Fitting a nanobody to the helices of an isomerase

A helical surface rich in alanine and glycine offers a binder few large side chains to grip, and any polar group buried there must give up its contact with water. That was the problem posed by this site on 5-carboxymethyl-2-hydroxymuconate Delta-isomerase from Aliiroseovarius.

Target sequence: MPHIRIEYTGEADLGMQSLCEALLDALSAHDAIPNPASIKIRALQTAYAVMGSEAQSFAHAQFALLPGRSETVKSELAGLILTTMRAHLPQIANLSVDVEDLSPSYAKDVL

Starting nanobody (VHH): EVQLLESGGGEVQPGGSLRLSCAASGFTFGDVAMSWYRQAPGKQREWVSTIFKGGYTLYAESVKGRFTISRDNAKNTLYLQMSSLRAEDTAVYYCAKNGILPLPSGGFELKIYWGQGTLVTVKP

The predicted pose of the binder on its target:
Amino acid sequence: MPHIRIEYTGEADLGMQSLCEALLDALSAHDAIPNPASIKIRALQTAYAVMGSEAQSFAHAQFALLPGRSETVKSELAGLILTTMRAHLPQIANLSVDVEDLSPSYAKDVL
Amino acid sequence: EVQLLESGGGEVQPGGSLRLSCAASGFTFGDVAMSWYRQAPGKQREWVSTIFKGGYTLYAESVKGRFTISRDNAKNTLYLQMSSLRAEDTAVYYCAKNGILPLPSGGFELKIYWGQGTLVTVKP
């Protein structure tokens, strides 16, 4: 049940729909993602932001997936996401990705 | 050390085709994502296409359907087949390795290694 939440600074539309679609395609092709139909990706513009450095912009992706993947696989997925973000967001100074396991209390209901 | 050498650039008429090559050495070619970027005069370098180690490909919207990225892992060579070329495709094209630099604290950062580029000119 993979979720990606991207939070970013700057203009409301930096081509984020295209980025979200590219992330879906790239993750769907990875062997560690057995059910691509369950992937949900959203990009959220920050209303307020500050950085501790002189950098002017950032985008951060939080990627959550069911447990059971190794740190090597998680690093591969993080690298894939980060490479795709840099390709689609050349103007954003700082990009970051974190991969976390969904809690054992994760629940869903699908209509 | 990482070495990337582009070739295959040249002059072409609009609507024409070119095939760029990038000979790679100094790393295990099949283990990394490889990209093409381009830089038109007076503009920032822009991403064109990426091929991941599993063979999955991504394209910039401006080149989708006209450009095809591919790799030959046995020859350590990255390719870009360009077709239906337009004046706005005129640029220096760069081969790029999307490397990973492990950090002592854990995690990693991307380290992109660049070739010297090959010029593509699409005549008006």
């Amino acid at each position: 049940m993979p979720h990606i939440r991207i939070e970013y600074t700057g203009e409301a539309d930096l081509g984020m729909q295209s980025l979200c679609e590219a992330l879906l395609d790239a993750l769907s092709a990875h062997d560690a993602i057995p059910n691509p139909a369950s992937i949900k990706i959203r990009a959220l513009q920050t209303a307020y932001a500050v950085m501790g450095s002189e950098a002017q912009s950032f985008a951060h992706a939080q990627f959550a997936l069911l447990p059971g993947r190794s740190e090597t696989v998680k690093s591969e997925l993080a690298g894939l996401i980060l490479t795709t973000m840099r390709a689609h967001l050349p103007q954003i100074a700082n990009l970051s990705v974190d991969v976390e396991d969904l809690s054992p209390s994760y629940a869903k209901d699908v209509l | 050390e990482v070495q990337l050498l582009e070739s295959g650039g040249g002059e072409v008429q609009p609507g024409g085709s070119l095939r760029l090559s990038c000979a790679a050495s100094g790393f295990t070619f099949g283990d990394v994502a490889m990209s093409w970027y381009r830089q038109a005069p007076g503009k920032q370098r822009e991403w064109v296409s990426t091929i991941f180690k599993g063979g999955y490909t991504l394209y910039a919207e401006s080149v989708k359907g006209r450009f095809t990225i591919s790799r030959d892992n046995a020859k350590n060579t990255l390719y870009l087949q360009m077709s239906s070329l337009r004046a706005e495709d005129t640029a220096v094209y760069y081969c790029a390795k999307n490397g990973i630099l492990p950090l002592p604290s854990g995690g990693f950062e991307l380290k992109i290694y660049w070739g010297q580029g090959t010029l593509v000119t699409v005549k008006p």

All structures and changes in binding were computed, and none was checked by measurement. Numbering is sequential along each chain, with no antibody scheme. Every edit was made on the nanobody, and each variant was built from and compared with the current lead, initially the starting design.

The first variant had F to D at position 108 in CDR3, where the ring lay against target S75, A78 and G79. Computed binding went down sharply. No reliable bound structure emerged, perhaps because this uncharged patch could not compensate a carboxylate for lost water.

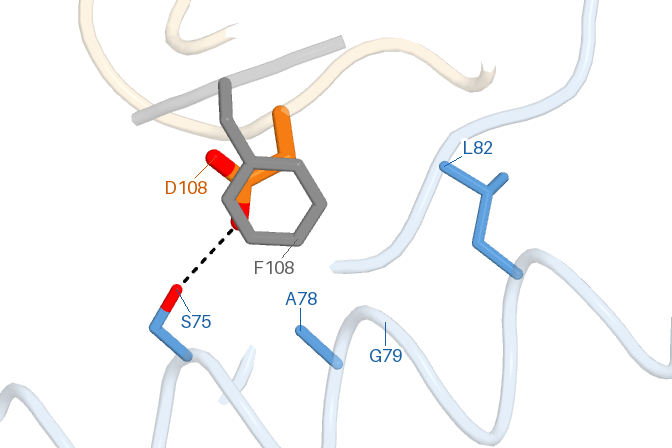
F to D at position 108 near target S75, A78 and G79, with the old side chain gray, the new one orange and target residues blue. In every panel, a dashed line is a polar contact in that particular model; the discussion ignores those that don't recur across predictions.

Next came L to Q at position 58 in CDR2, where leucine touched target A22 and T84. This was a far better predicted binder and became the current lead. Glutamine hydrogen-bonded to the A22 backbone and to T84, suggesting that its amide satisfied polar groups that leucine could only cover.

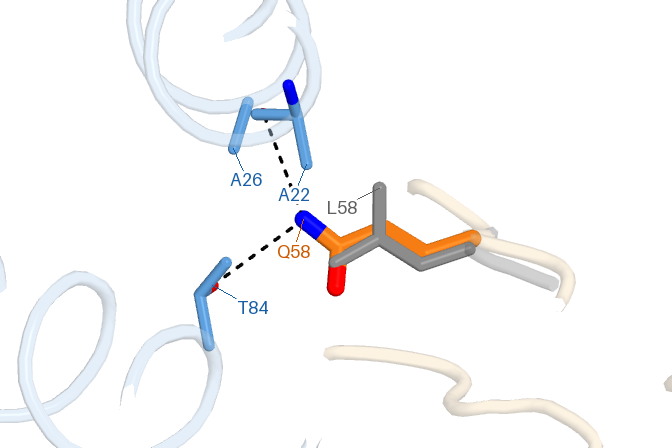
L to Q at position 58 near target A22, A26 and T84.

Y to K at position 56 replaced a CDR2 tyrosine that covered target D25, A26 and A29 and hydrogen-bonded to the A26 backbone. Computed binding fell steeply, and the nanobody could not be placed with confidence. Despite the nearby aspartate, a charge probably suited these alanines poorly.

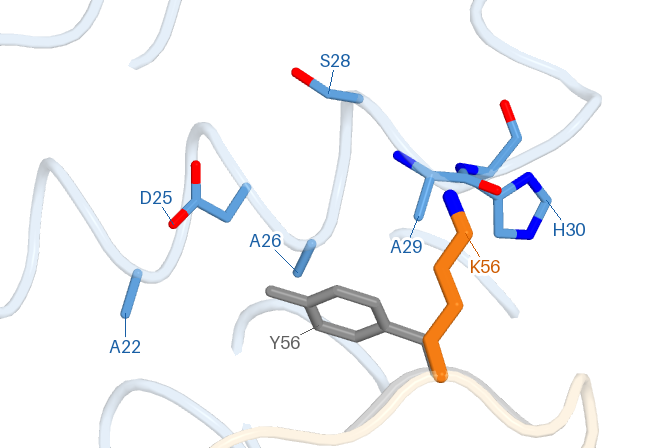
Y to K at position 56, overlaid on the earlier pose near target D25, A26 and A29.

One variant combined F to D at position 52 in CDR2 with N to T at position 98 and I to Y at position 100 in CDR3. F52 had touched target L80 and T83, N98 met T83, and I100 grazed G79. It was a much poorer predicted binder, with no dependable pose. Putting a charge against leucine was a plausible cause, though the edits were not separated.

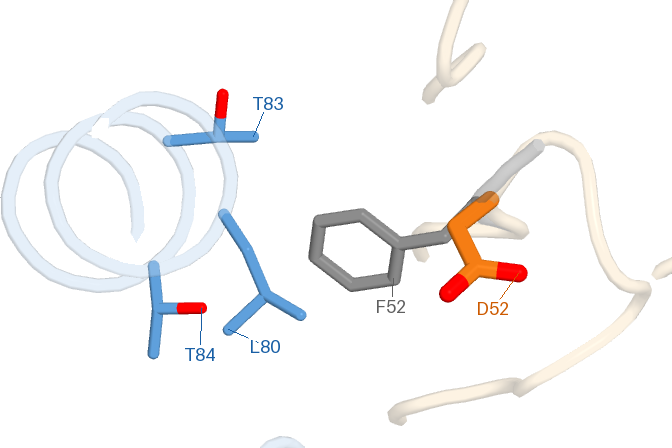
F to D at position 52, overlaid on the earlier pose near target L80, T83 and T84.

Another joined F to I at position 52, Y to R at position 56 and L to V at position 110. The two rings had covered the target's L80 and A26 patches, while L110 in CDR3 met target L82. Computed binding dropped a long way. Without a trustworthy structure, contacts could not say which edit mattered.

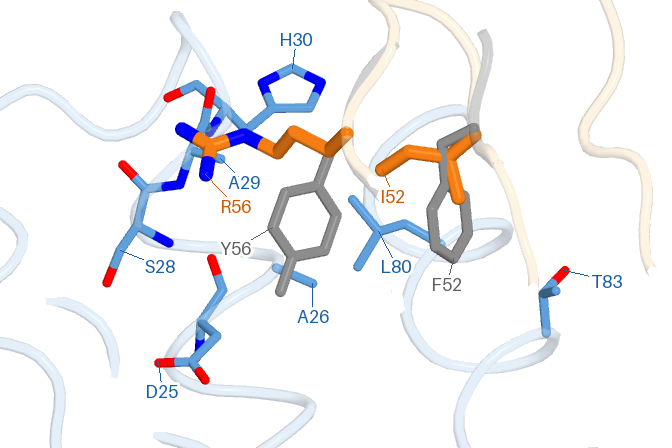
Y to R at position 56 and F to I at position 52, overlaid on the earlier pose near target A26, A29, L80 and T83.

L to V at position 110 was then tried alone, shortening the side chain that met target L82. This was a far poorer predicted binder, and its placement was uncertain. Valine may have been too short to preserve the contact between the two leucines.

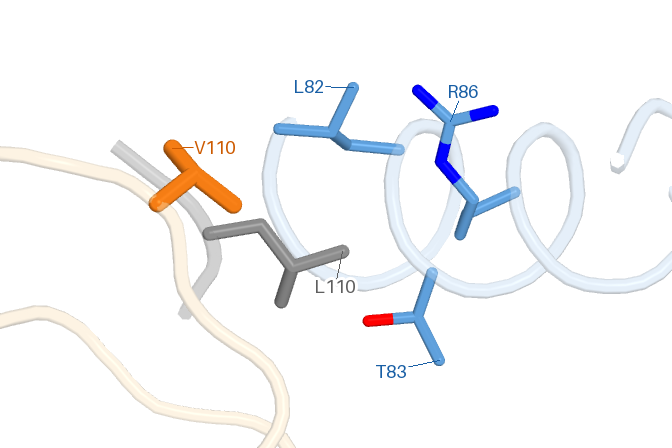
L to V at position 110, overlaid on the earlier pose near target L82, T83 and R86.

Y to R at position 56, Q to W at position 58 and F to W at position 108 came together. The old residues had, respectively, covered the target's A26 patch, bridged A22 and T84, and rested on S75, A78 and G79. Computed binding went down heavily, leaving no convincing pose. Added charge, extra bulk or loss of the amide could each have contributed.

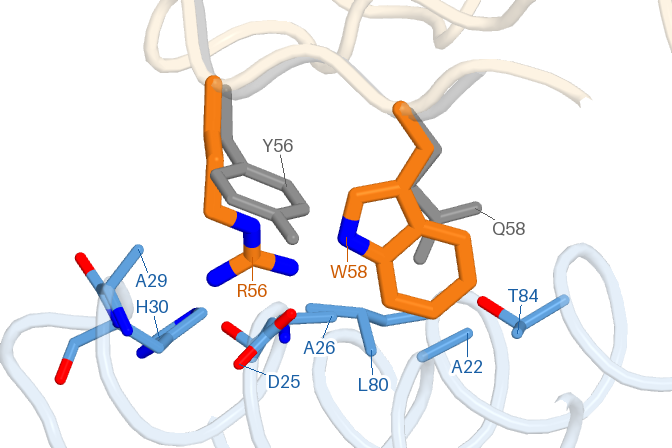
Q to W at position 58 and Y to R at position 56, overlaid on the earlier pose near target A22, A26 and T84.

F to Q at position 108 exchanged the ring over target S75, A78 and G79 for an amide. Computed binding went up, making this the current lead. Glutamine lay against S75 and hydrogen-bonded to its backbone. Unlike aspartate, it could presumably offer a polar contact without the cost of burying a charge.

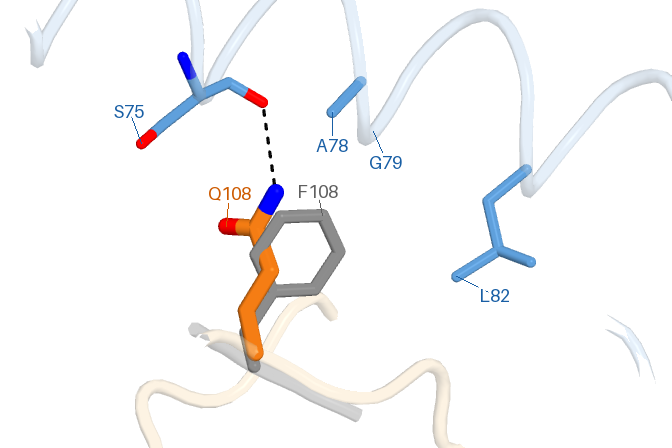
F to Q at position 108 near target S75, A78 and G79.

I to E at position 112 altered a CDR3 residue that only brushed target R86. The result was a much poorer predicted binder. Glutamate found no lasting partner, even with arginine nearby, although binder Q58 regained a bond to the target's A22 backbone that was missing in the current lead. These contacts did not explain the loss.

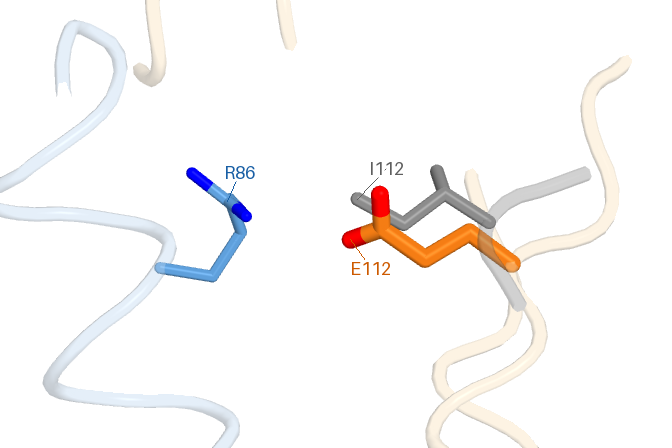
I to E at position 112 near target R86.

The next variant carried Y to N at position 56, I to L at position 100 and L to Y at position 110. Y56 had covered target D25, A26 and A29, I100 now rested on G79, and L110 reached L82 and R86. Computed binding went down. N56 kept only target A29, L100 spread over S75, A78 and G79, and Y110 touched L82 and hydrogen-bonded to T83. Among other shifts, binder N98 lost target T83. Reduced packing at positions 56 and 98 may have outweighed the gains, but no edit was isolated.

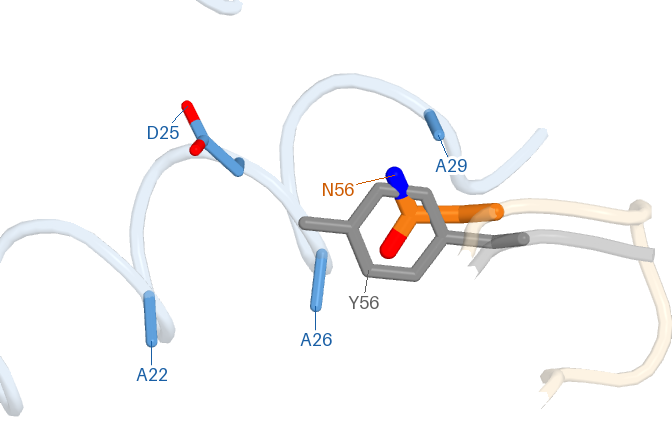
Y to N at position 56 near target D25, A26 and A29.

A to N at position 33 in CDR1 was combined with Y to I at position 56 and I to Y at position 100. A33 had skimmed target T83, Y56 covered the A26 patch, and I100 sat on G79. This better predicted binder became the current lead, carrying all three edits forward. N33 made no stable contact, I56 covered target A26 and A29, and Y100 lay on G79, hydrogen-bonding to its backbone and to T83. Binder Q58 also recovered its bond to target A22. Nonpolar cover and added hydrogen bonds may both have helped.

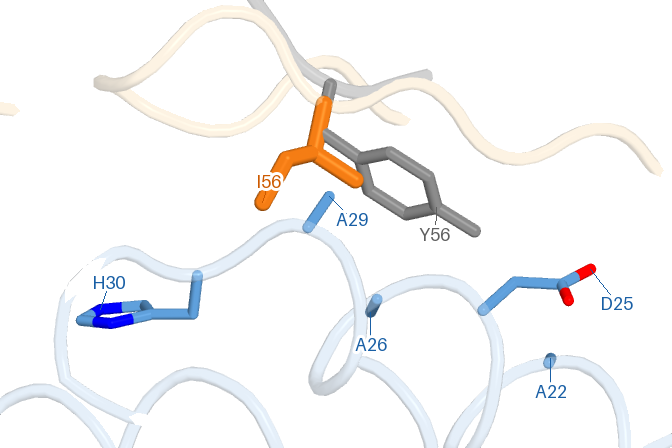
Y to I at position 56 near target A26 and A29.

Q to L at position 58 put the starting residue back where glutamine bridged target A22 and T84. Computed binding declined. Leucine touched A22, A26 and T84 without hydrogen bonds, again suggesting that packing alone was worth less here.

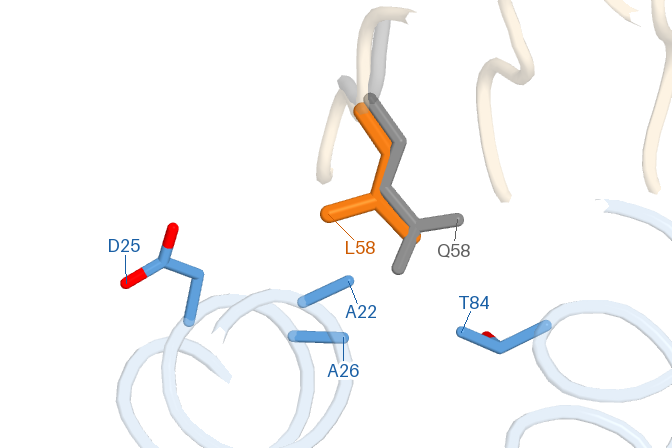
Q to L at position 58 near target A22, A26 and T84.

L to Y at position 110, this time alone, replaced the leucine against target L82 and R86. It gave a far poorer predicted binder. Tyrosine kept only L82, and binder Q58 and Y100 lost their bonds to target T84 and T83. The larger ring may have nudged the whole interface out of alignment.

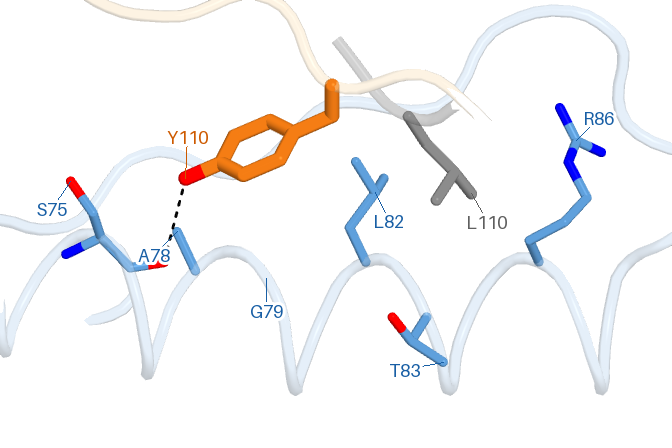
L to Y at position 110 near target L82, T83 and R86.

F to Y at position 52, Q to T at position 58 and N to Q at position 98 were tried together. F52 had met target L80 and T83, Q58 bridged A22 and T84, and N98 touched T83. Computed binding went down sharply. Y52 touched target A26 and L80 and hydrogen-bonded to T84, Q98 kept T83, and T58 merely touched A22. Threonine was probably too short to bridge, though the other edits may have shared the blame.

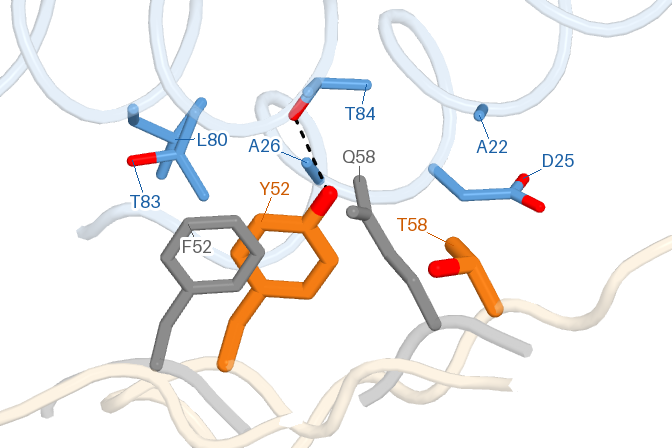
F to Y at position 52 and Q to T at position 58 near target A22, A26, L80 and T84.

Y to L at position 100 replaced the tyrosine bonded to target G79 and T83. Computed binding was about level, and the current lead stayed. Leucine still covered G79 but made neither bond, implying that those bonds added little net benefit.

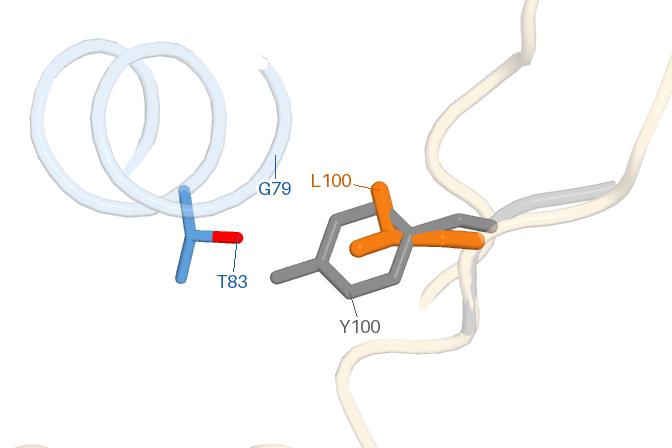
Y to L at position 100 near target G79 and T83.

I to Y at position 56 returned a ring to where isoleucine covered target A26 and A29. This was a poorer predicted binder. Tyrosine added contact with target D25, but binder Q58 lost its bond to target T84, so the ring may have disturbed its neighbor.

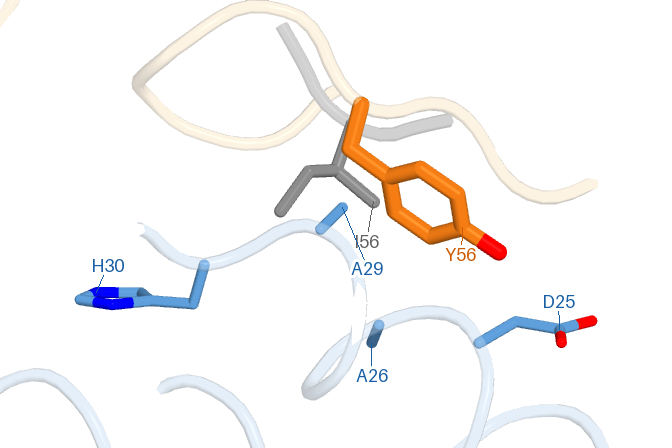
I to Y at position 56 near target D25, A26 and A29.

The best design overall therefore differed from the start by carrying N33, I56, Q58, Y100 and Q108. It was a far better predicted binder than the starting nanobody, with a confidently modelled interface.

Final sequence: EVQLLESGGGEVQPGGSLRLSCAASGFTFGDVNMSWYRQAPGKQREWVSTIFKGGITQYAESVKGRFTISRDNAKNTLYLQMSSLRAEDTAVYYCAKNGYLPLPSGGQELKIYWGQGTLVTVKP

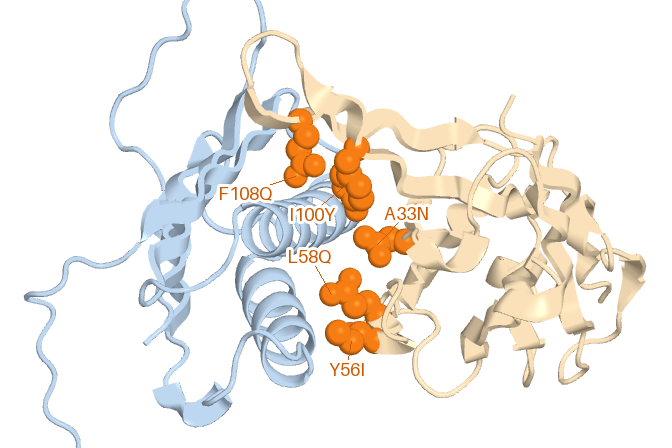
The final complex, with the target pale blue, the binder pale orange and side chains that differ from the start as orange spheres.

For this target, the predictions favored well-sized nonpolar side chains accompanied by neutral hydrogen-bonding groups. Binder I56 covered target A26 and A29, F52 covered L80 and T83, and L110 met L82 and R86. Framework W47, never edited, rested on target A87 and H88, while binder N98 touched target T83. Glutamine was preferred at position 58, bridging target A22 and T84, and at position 108, reaching the target's S75 backbone. Position 100 accepted either tyrosine or leucine over target G79. The predictions argued against aspartate at 108, lysine at 56 and glutamate at 112, against giving up the amide at 58, and against either the shorter valine or the bulkier tyrosine at 110.